A binder for this cupin from an unclassified Streptococcus must fit a chemically mixed site, where greasy and aromatic side chains lie among charged groups and exposed loop backbone. It has to cover nonpolar surface without stranding polar atoms.

Target: MNKNNLFKIINIKELTDVKTPYGWVKPILKNFYLSTTPDFTFGISSLNSGKSQELLHEFSDEIIICISGEFNIYVNNIKYDIHEEECVFIPKGQAYKIENETNAEVKVIYIAFPLAPNPKLGHTYIEKG

Starting binder, 91 residues: SSEEVKKFVEELEEFFEETGDTKKLAELVKNYIEEKGATKEEIEEIVEDMIEFLAMLDVKAVVDFLDYLDEMGAINAEDFRQTAAIAVSQY

Here is the predicted structure of the unmutated complex.
């Protein structure tokens, strides 16, 4: 933990977004720390219409909070509808897939902990036959 | 060669740590690709390793690096969007 961190407010709208195939992501936590961060991360993500690849996090549990819109999550080939203000816990090793079936932008907060040893190990994509 | 690529990436990392110059970083990658006749696999290795490195330091640098390379015609930035998103979301 950083010894010299100060009280800080940030405007998420002003943060740089990173484009994804189906939206964008804005990591947030690092904006509060001068150097090293705690052993977790969180950010905000936008999901446009479409379906993600199926993936799992080998090292991290994940929490996903729907803050705007609604989306579907597939776990063990079962579809669950996630509405605004609903929260999902995905334990490490659990494969899942996310889909926005609507024409509206969906925004979620994601929290993952602990961090993977390096970014390449943070996601494992699953190819379905 | 893979060893040659790894050495080049290390030199890029040192350059960026010293300068913070994302545009020049992209120019160095573009020049290497063109002068060495880098294979598709070598280009992917260089760009992905730089994304991972930059993501640890500066999210804006990741975006700018890819955009500069795309503007220069060295890569198609769309091929790297998912890699970039993964890298930045882990920090």
């Amino acid at each position: 933990m950083n010894k010299n961190n100060l009280f800080k407010i940030i405007n998420i709208k002003e943060l740089t977004d990173v484009k994804t195939p189906y939206g964008w992501v804005k990591p947030i936590l690092k904006n509060f720390y001068l150097s090293t961060t705690p052993d977790f991360t969180f950010g905000i993500s936008s999901l446009n219409s479409g379906k993600s690849q199926e993936l799992l996090h080998e090292f991290s549990d994940e929490i996903i909070i729907c803050i705007s819109g609604e989306f579907n999550i597939y776990v063990n080939n079962i579809k669950y509808d996630i509405h605004e203000e609903e929260c999902v816990f995905i334990p490490k090793g659990q494969a899942y897939k996310i889909e926005n079936e609507t024409n509206a932008e969906v925004k979620v907060i994601y929290i993952a902990f602990p961090l993977a040893p390096n970014p390449k190990l943070g996601h494992t994509y699953i190819e379905k036959g | 060669s893979s060893e040659e690529v790894k050495k080049f990436v290390e030199e890029l990392e040192e350059f960026f740590e010293e300068t913070g110059d994302t545009k020049k970083l992209a120019e160095l990658v573009k020049n290497y690709i063109e002068e060495k006749g880098a294979t598709k696999e070598e280009i992917e290795e260089i760009v992905e390793d730089m994304i991972e490195f930059l993501a640890m330091l500066d999210v804006k640098a990741v975006v700018d690096f890819l955009d500069y390379l795309d503007e220069m015609g060295a890569i198609n930035a769309e091929d790297f969007r998912q890699t970039a998103a993964i890298a930045v979301s882990q920090y």

All structures and outcomes here come from computation, not experiment.

## Mutant 1: A84H

Problem: Binder A84, in helix 5, grazes target V18. Does predicted binding get worse or better with A84H?

Solution: Worse, most likely. No reliable pose emerges, so the contacts cannot say why. The ring may be too bulky here.

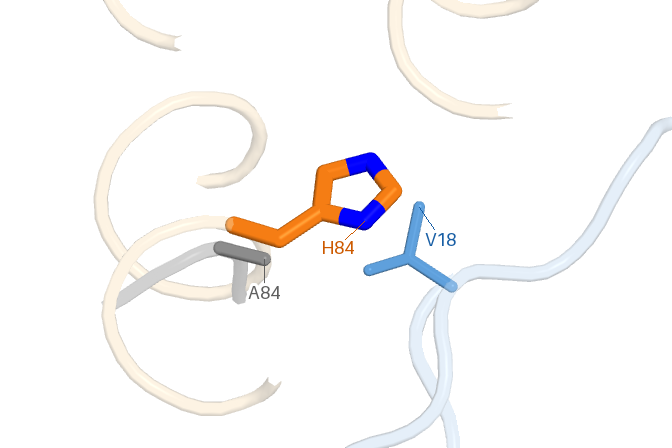
A84H beside target V18, with the old side chain gray, the new one orange and target residues blue. Throughout, dashed lines are the polar contacts of just the one model drawn; some don't hold up in repeat predictions, and the text doesn't count them.

## Mutant 2: Y91F

Problem: The binder's terminal Y91 rests on target P119. Is Y91F predicted to bind better, worse or the same?

Solution: Better, and it becomes the current lead. F91 settles among target T41, H57, E62, Y110, A112 and H123, with a backbone hydrogen bond to H123. Losing the hydroxyl probably lets the ring enter this pocket.

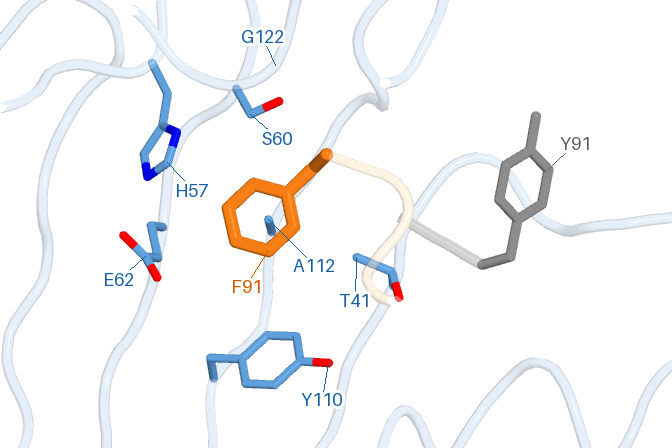
Y91F, old binder overlaid on the new pose, with target H57, E62 and Y110.

## Mutant 3: E52Q

Problem: Binder E52, in helix 3, forms a salt bridge with target K120. Does E52Q improve the modelled binding?

Solution: No, it worsens it. Q52 still lies against K120, but the neutral amide cannot form the salt bridge, which is the likely cost.

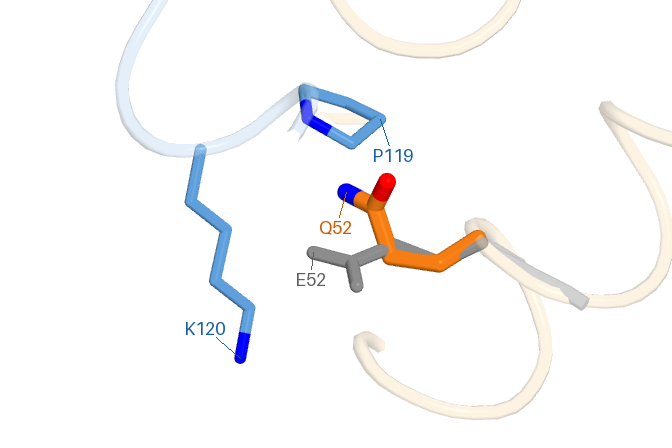
E52Q with target P119 and K120.

## Mutant 4: F91W

Problem: Binder F91 occupies the pocket by target H57 and Y110. With F91W, is the modelled complex more or less stable?

Solution: Much less stable, with no trustworthy pose. The double ring is probably too large for the pocket.

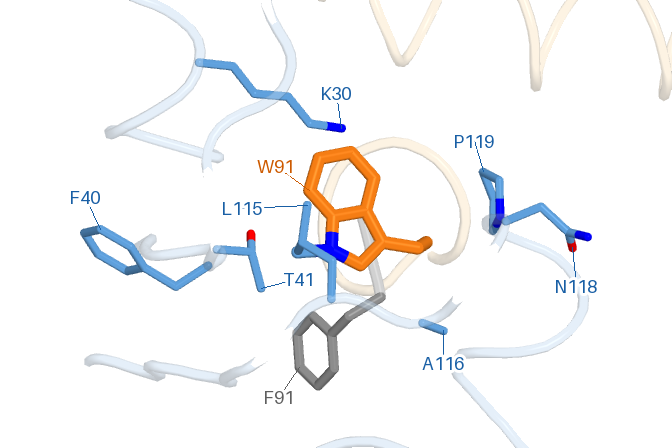
F91W with target K30, T41, L115 and P119.

## Mutant 5: E52T

Problem: Binder E52 pairs with target K120. Does predicted binding get worse or better with E52T?

Solution: Worse, most likely. T52 touches target P119 instead, which apparently cannot make up for the lost charge pair.

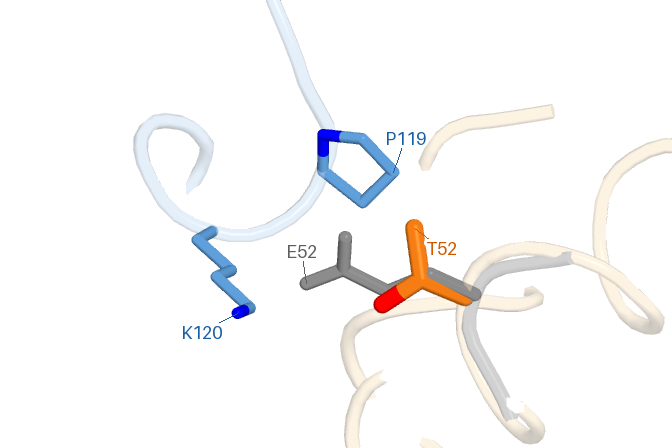
E52T with target P119 and K120.

## Mutant 6: A85M

Problem: Binder A85, in helix 5, only brushes target V18, K19, T20 and V25. Is A85M predicted to bind better, worse or the same?

Solution: Better, so it joins the current lead. M85 presses against target T20, and binder R81 gains target P21. The long, flexible side chain plausibly fills space that alanine leaves empty.

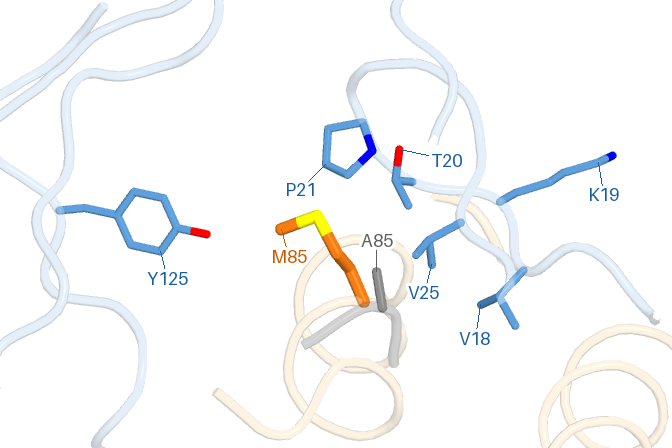
A85M with target V18, T20, P21 and V25.

## Mutant 7: S89M and F91Y

Problem: Binder S89, in helix 5, skims target V25, T41 and Y110, while F91 fills its pocket. Do S89M and F91Y together improve predicted binding?

Solution: Yes, they do, and both are carried forward. M89 lies against target V25 and Y110, with a backbone hydrogen bond to T41, while Y91 withdraws to target P119. Methionine's nonpolar contacts may outweigh the vacated pocket, but this pair alone cannot settle the credit.

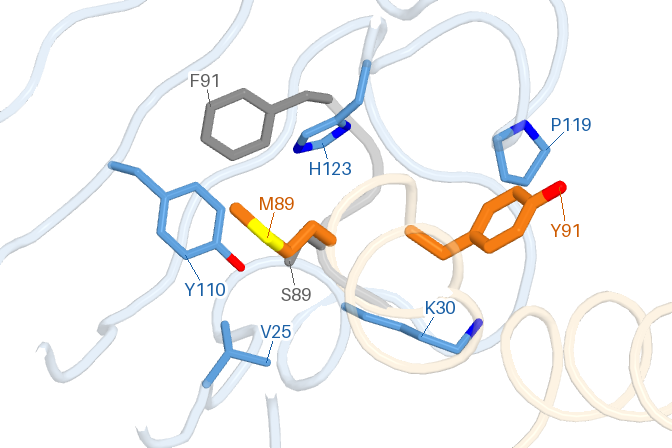
S89M and F91Y, old binder overlaid on the new pose, with target V25, Y110 and P119.

## Mutant 8: M56K

Problem: Binder M56, in helix 3, hydrogen-bonds through its backbone to target K30. With M56K, is the modelled complex more or less stable?

Solution: About equally stable, so M56 stays. K56 keeps the bond, as expected of a backbone contact.

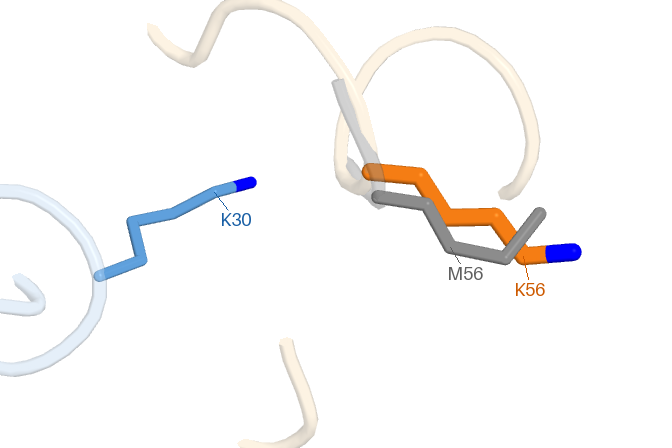
M56K with target K30.

## Mutant 9: Y91F

Problem: In the current lead, binder Y91 sits on target P119. Does predicted binding get worse or better with Y91F?

Solution: Better, most likely, and F91 is kept. The ring returns to the pocket, and the residue makes backbone hydrogen bonds with target S60 and A116. This design differs from mutant 6 only by S89M, so that mutation helps in its own right.

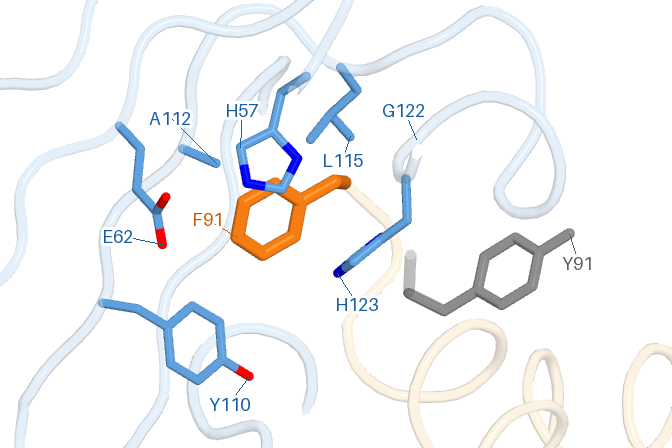
Y91F, old binder overlaid on the new pose, with target H57, Y110 and H123.

## Mutant 10: E52D

Problem: Binder E52 leans on target K120 and pairs with its charge. Is E52D predicted to bind better, worse or the same?

Solution: About the same, so E52 stays. D52 gives up the packing but keeps the salt bridge. Alongside E52Q and E52T, this suggests that charge matters more than length.

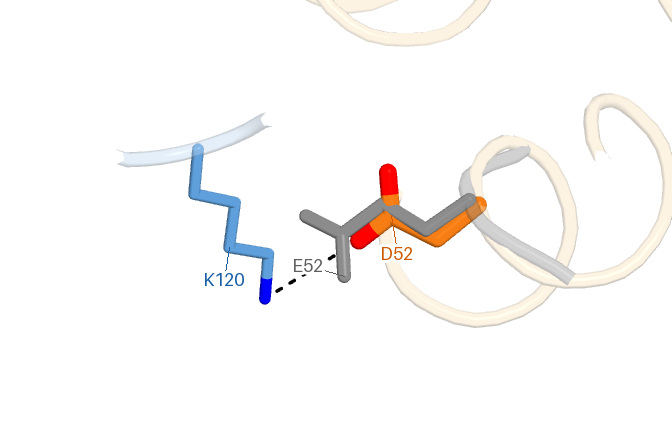
E52D with target K120.

## Mutant 11: M85V

Problem: Binder M85 now contacts target T20 and Y22. Does M85V improve the modelled binding?

Solution: No, it makes it far worse. V85 keeps T20 but misses Y22, and binder I86 loses target Y125. Short, branched valine probably lacks the reach, and it suits a helix less well.

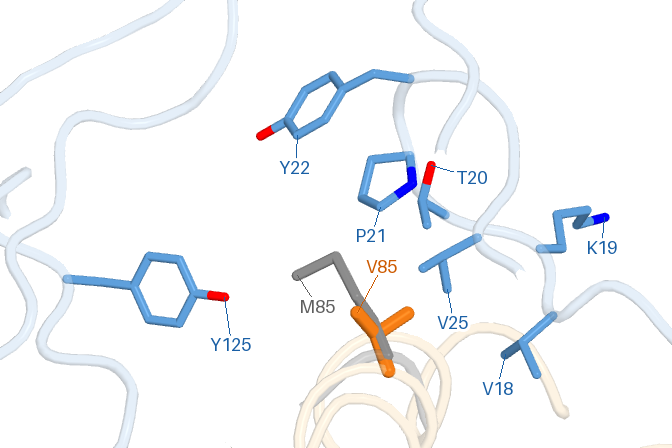
M85V with target T20, Y22 and Y125.

## Mutant 12: M56L and F91L

Problem: Binder M56 bonds to target K30, and F91 fills the pocket. With M56L and F91L, is the modelled complex more or less stable?

Solution: About equally stable, and neither is kept. L56 only grazes K30. L91 loses target E62 but retains the other pocket contacts and the backbone bonds. Aromaticity therefore seems optional, although the two mutations could offset each other.

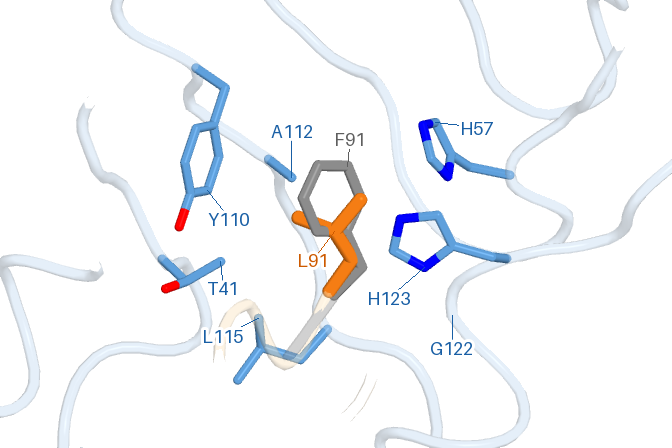
F91L with target H57, Y110, A112 and H123.

## Mutant 13: L57F and Q82H

Problem: Binder L57, in helix 3, brushes target K30, and Q82, in helix 5, rests on target Y125. Does predicted binding get worse or better with L57F and Q82H?

Solution: Worse, most likely. F57 stays peripheral and H82 adds a hydrogen bond to Y125, but binder I86 loses Y125 and F91 loses its backbone bonds. Those losses may explain the result, though neither mutation can be singled out.

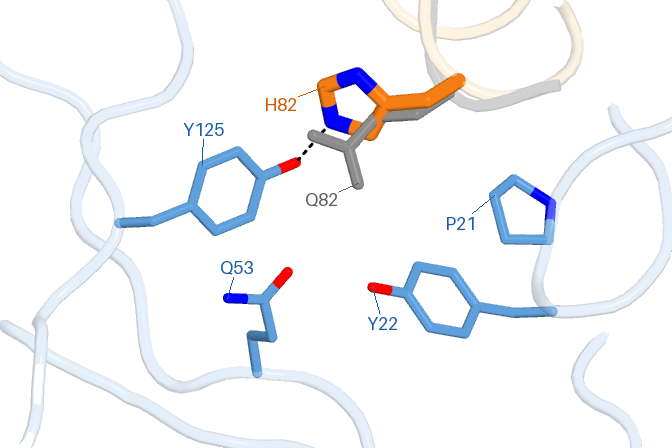
Q82H with target P21, Y22, Q53 and Y125.

## Mutant 14: V88A

Problem: Binder V88, in helix 5, nestles against target V18 and P27. Is V88A predicted to bind better, worse or the same?

Solution: Worse. A88 reaches only V18, and binder M56 loses its bond to target K30. Trimming the side chain probably opens a gap in this nonpolar patch.

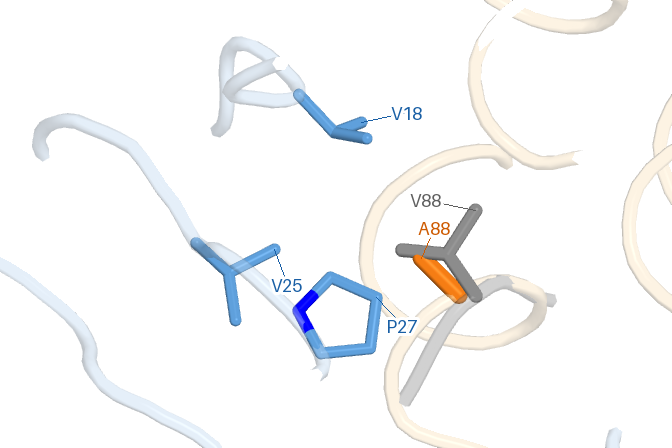
V88A with target V18, V25 and P27.

## Mutant 15: M85A and F91Y

Problem: Binder M85 spans target T20 and Y22, and F91 holds the pocket. Do M85A and F91Y together improve predicted binding?

Solution: No, they make it far worse. A85 misses Y22, Y91 retreats to target P119, and binder E52 loses its salt bridge with target K120. Each mutation undoes an earlier gain, so both probably contribute.

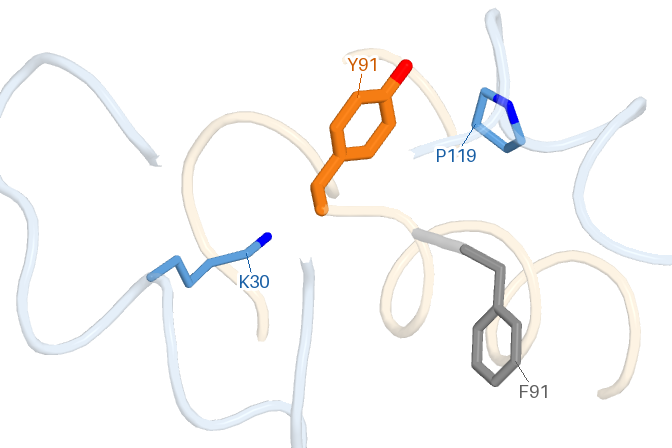
F91Y, old binder overlaid on the new pose, with target K30 and P119.

## Mutant 16: A87M

Problem: Binder A87, in helix 5, lightly touches target P119. With A87M, is the modelled complex more or less stable?

Solution: About equally stable, so A87 stays. M87 covers target P119 and K120, but binder E52 no longer rests against K120 and M56 loses its bond to target K30. Gains and losses may cancel.

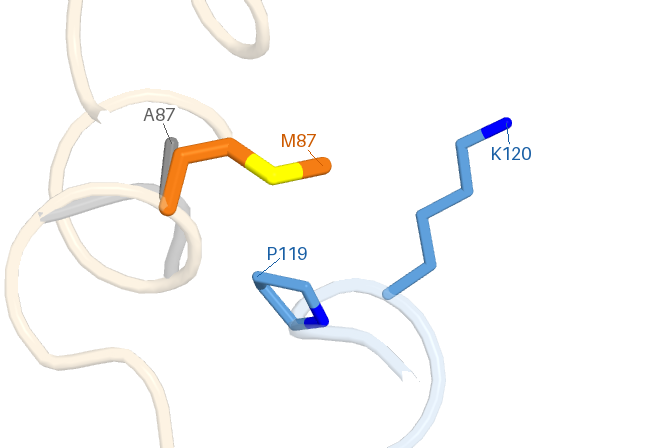
A87M with target P119 and K120.

## What this target wants

The best design overall is mutant 9, which carries A85M, S89M and Y91F and is predicted to bind far better than the start.

Final binder: SSEEVKKFVEELEEFFEETGDTKKLAELVKNYIEEKGATKEEIEEIVEDMIEFLAMLDVKAVVDFLDYLDEMGAINAEDFRQTAMIAVMQF

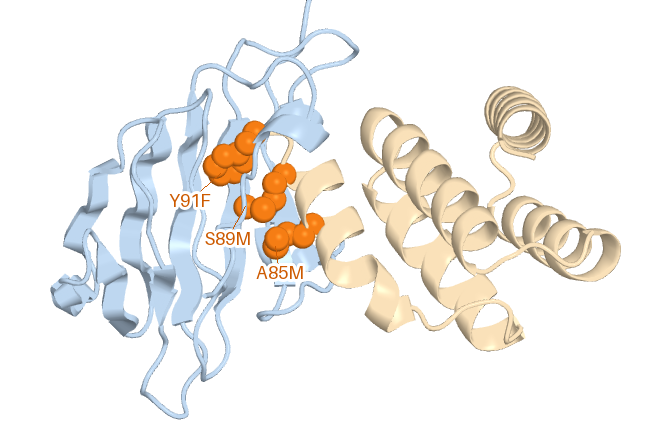
The final complex, with the target pale blue, the binder pale orange and the changed side chains as orange spheres.

The predictions favor an interface carried by helix 5 and the binder's last residue. Position 91 does best with a medium-sized nonpolar side chain in the pocket lined by target H57, Y110, A112 and H123: phenylalanine, or possibly leucine. Methionine is favored at binder position 85, against target T20 and Y22, and at 89, against target V25 and Y110. Binder V88 should keep its bulk over target V18 and P27, and position 52 needs an acid facing target K120. The changes tried at binder positions 56 and 87 make little difference.

The models disfavor tyrosine or tryptophan at binder position 91, short side chains at 85, alanine at 88, neutral residues at 52, histidine at 84, and the combination of L57F with Q82H.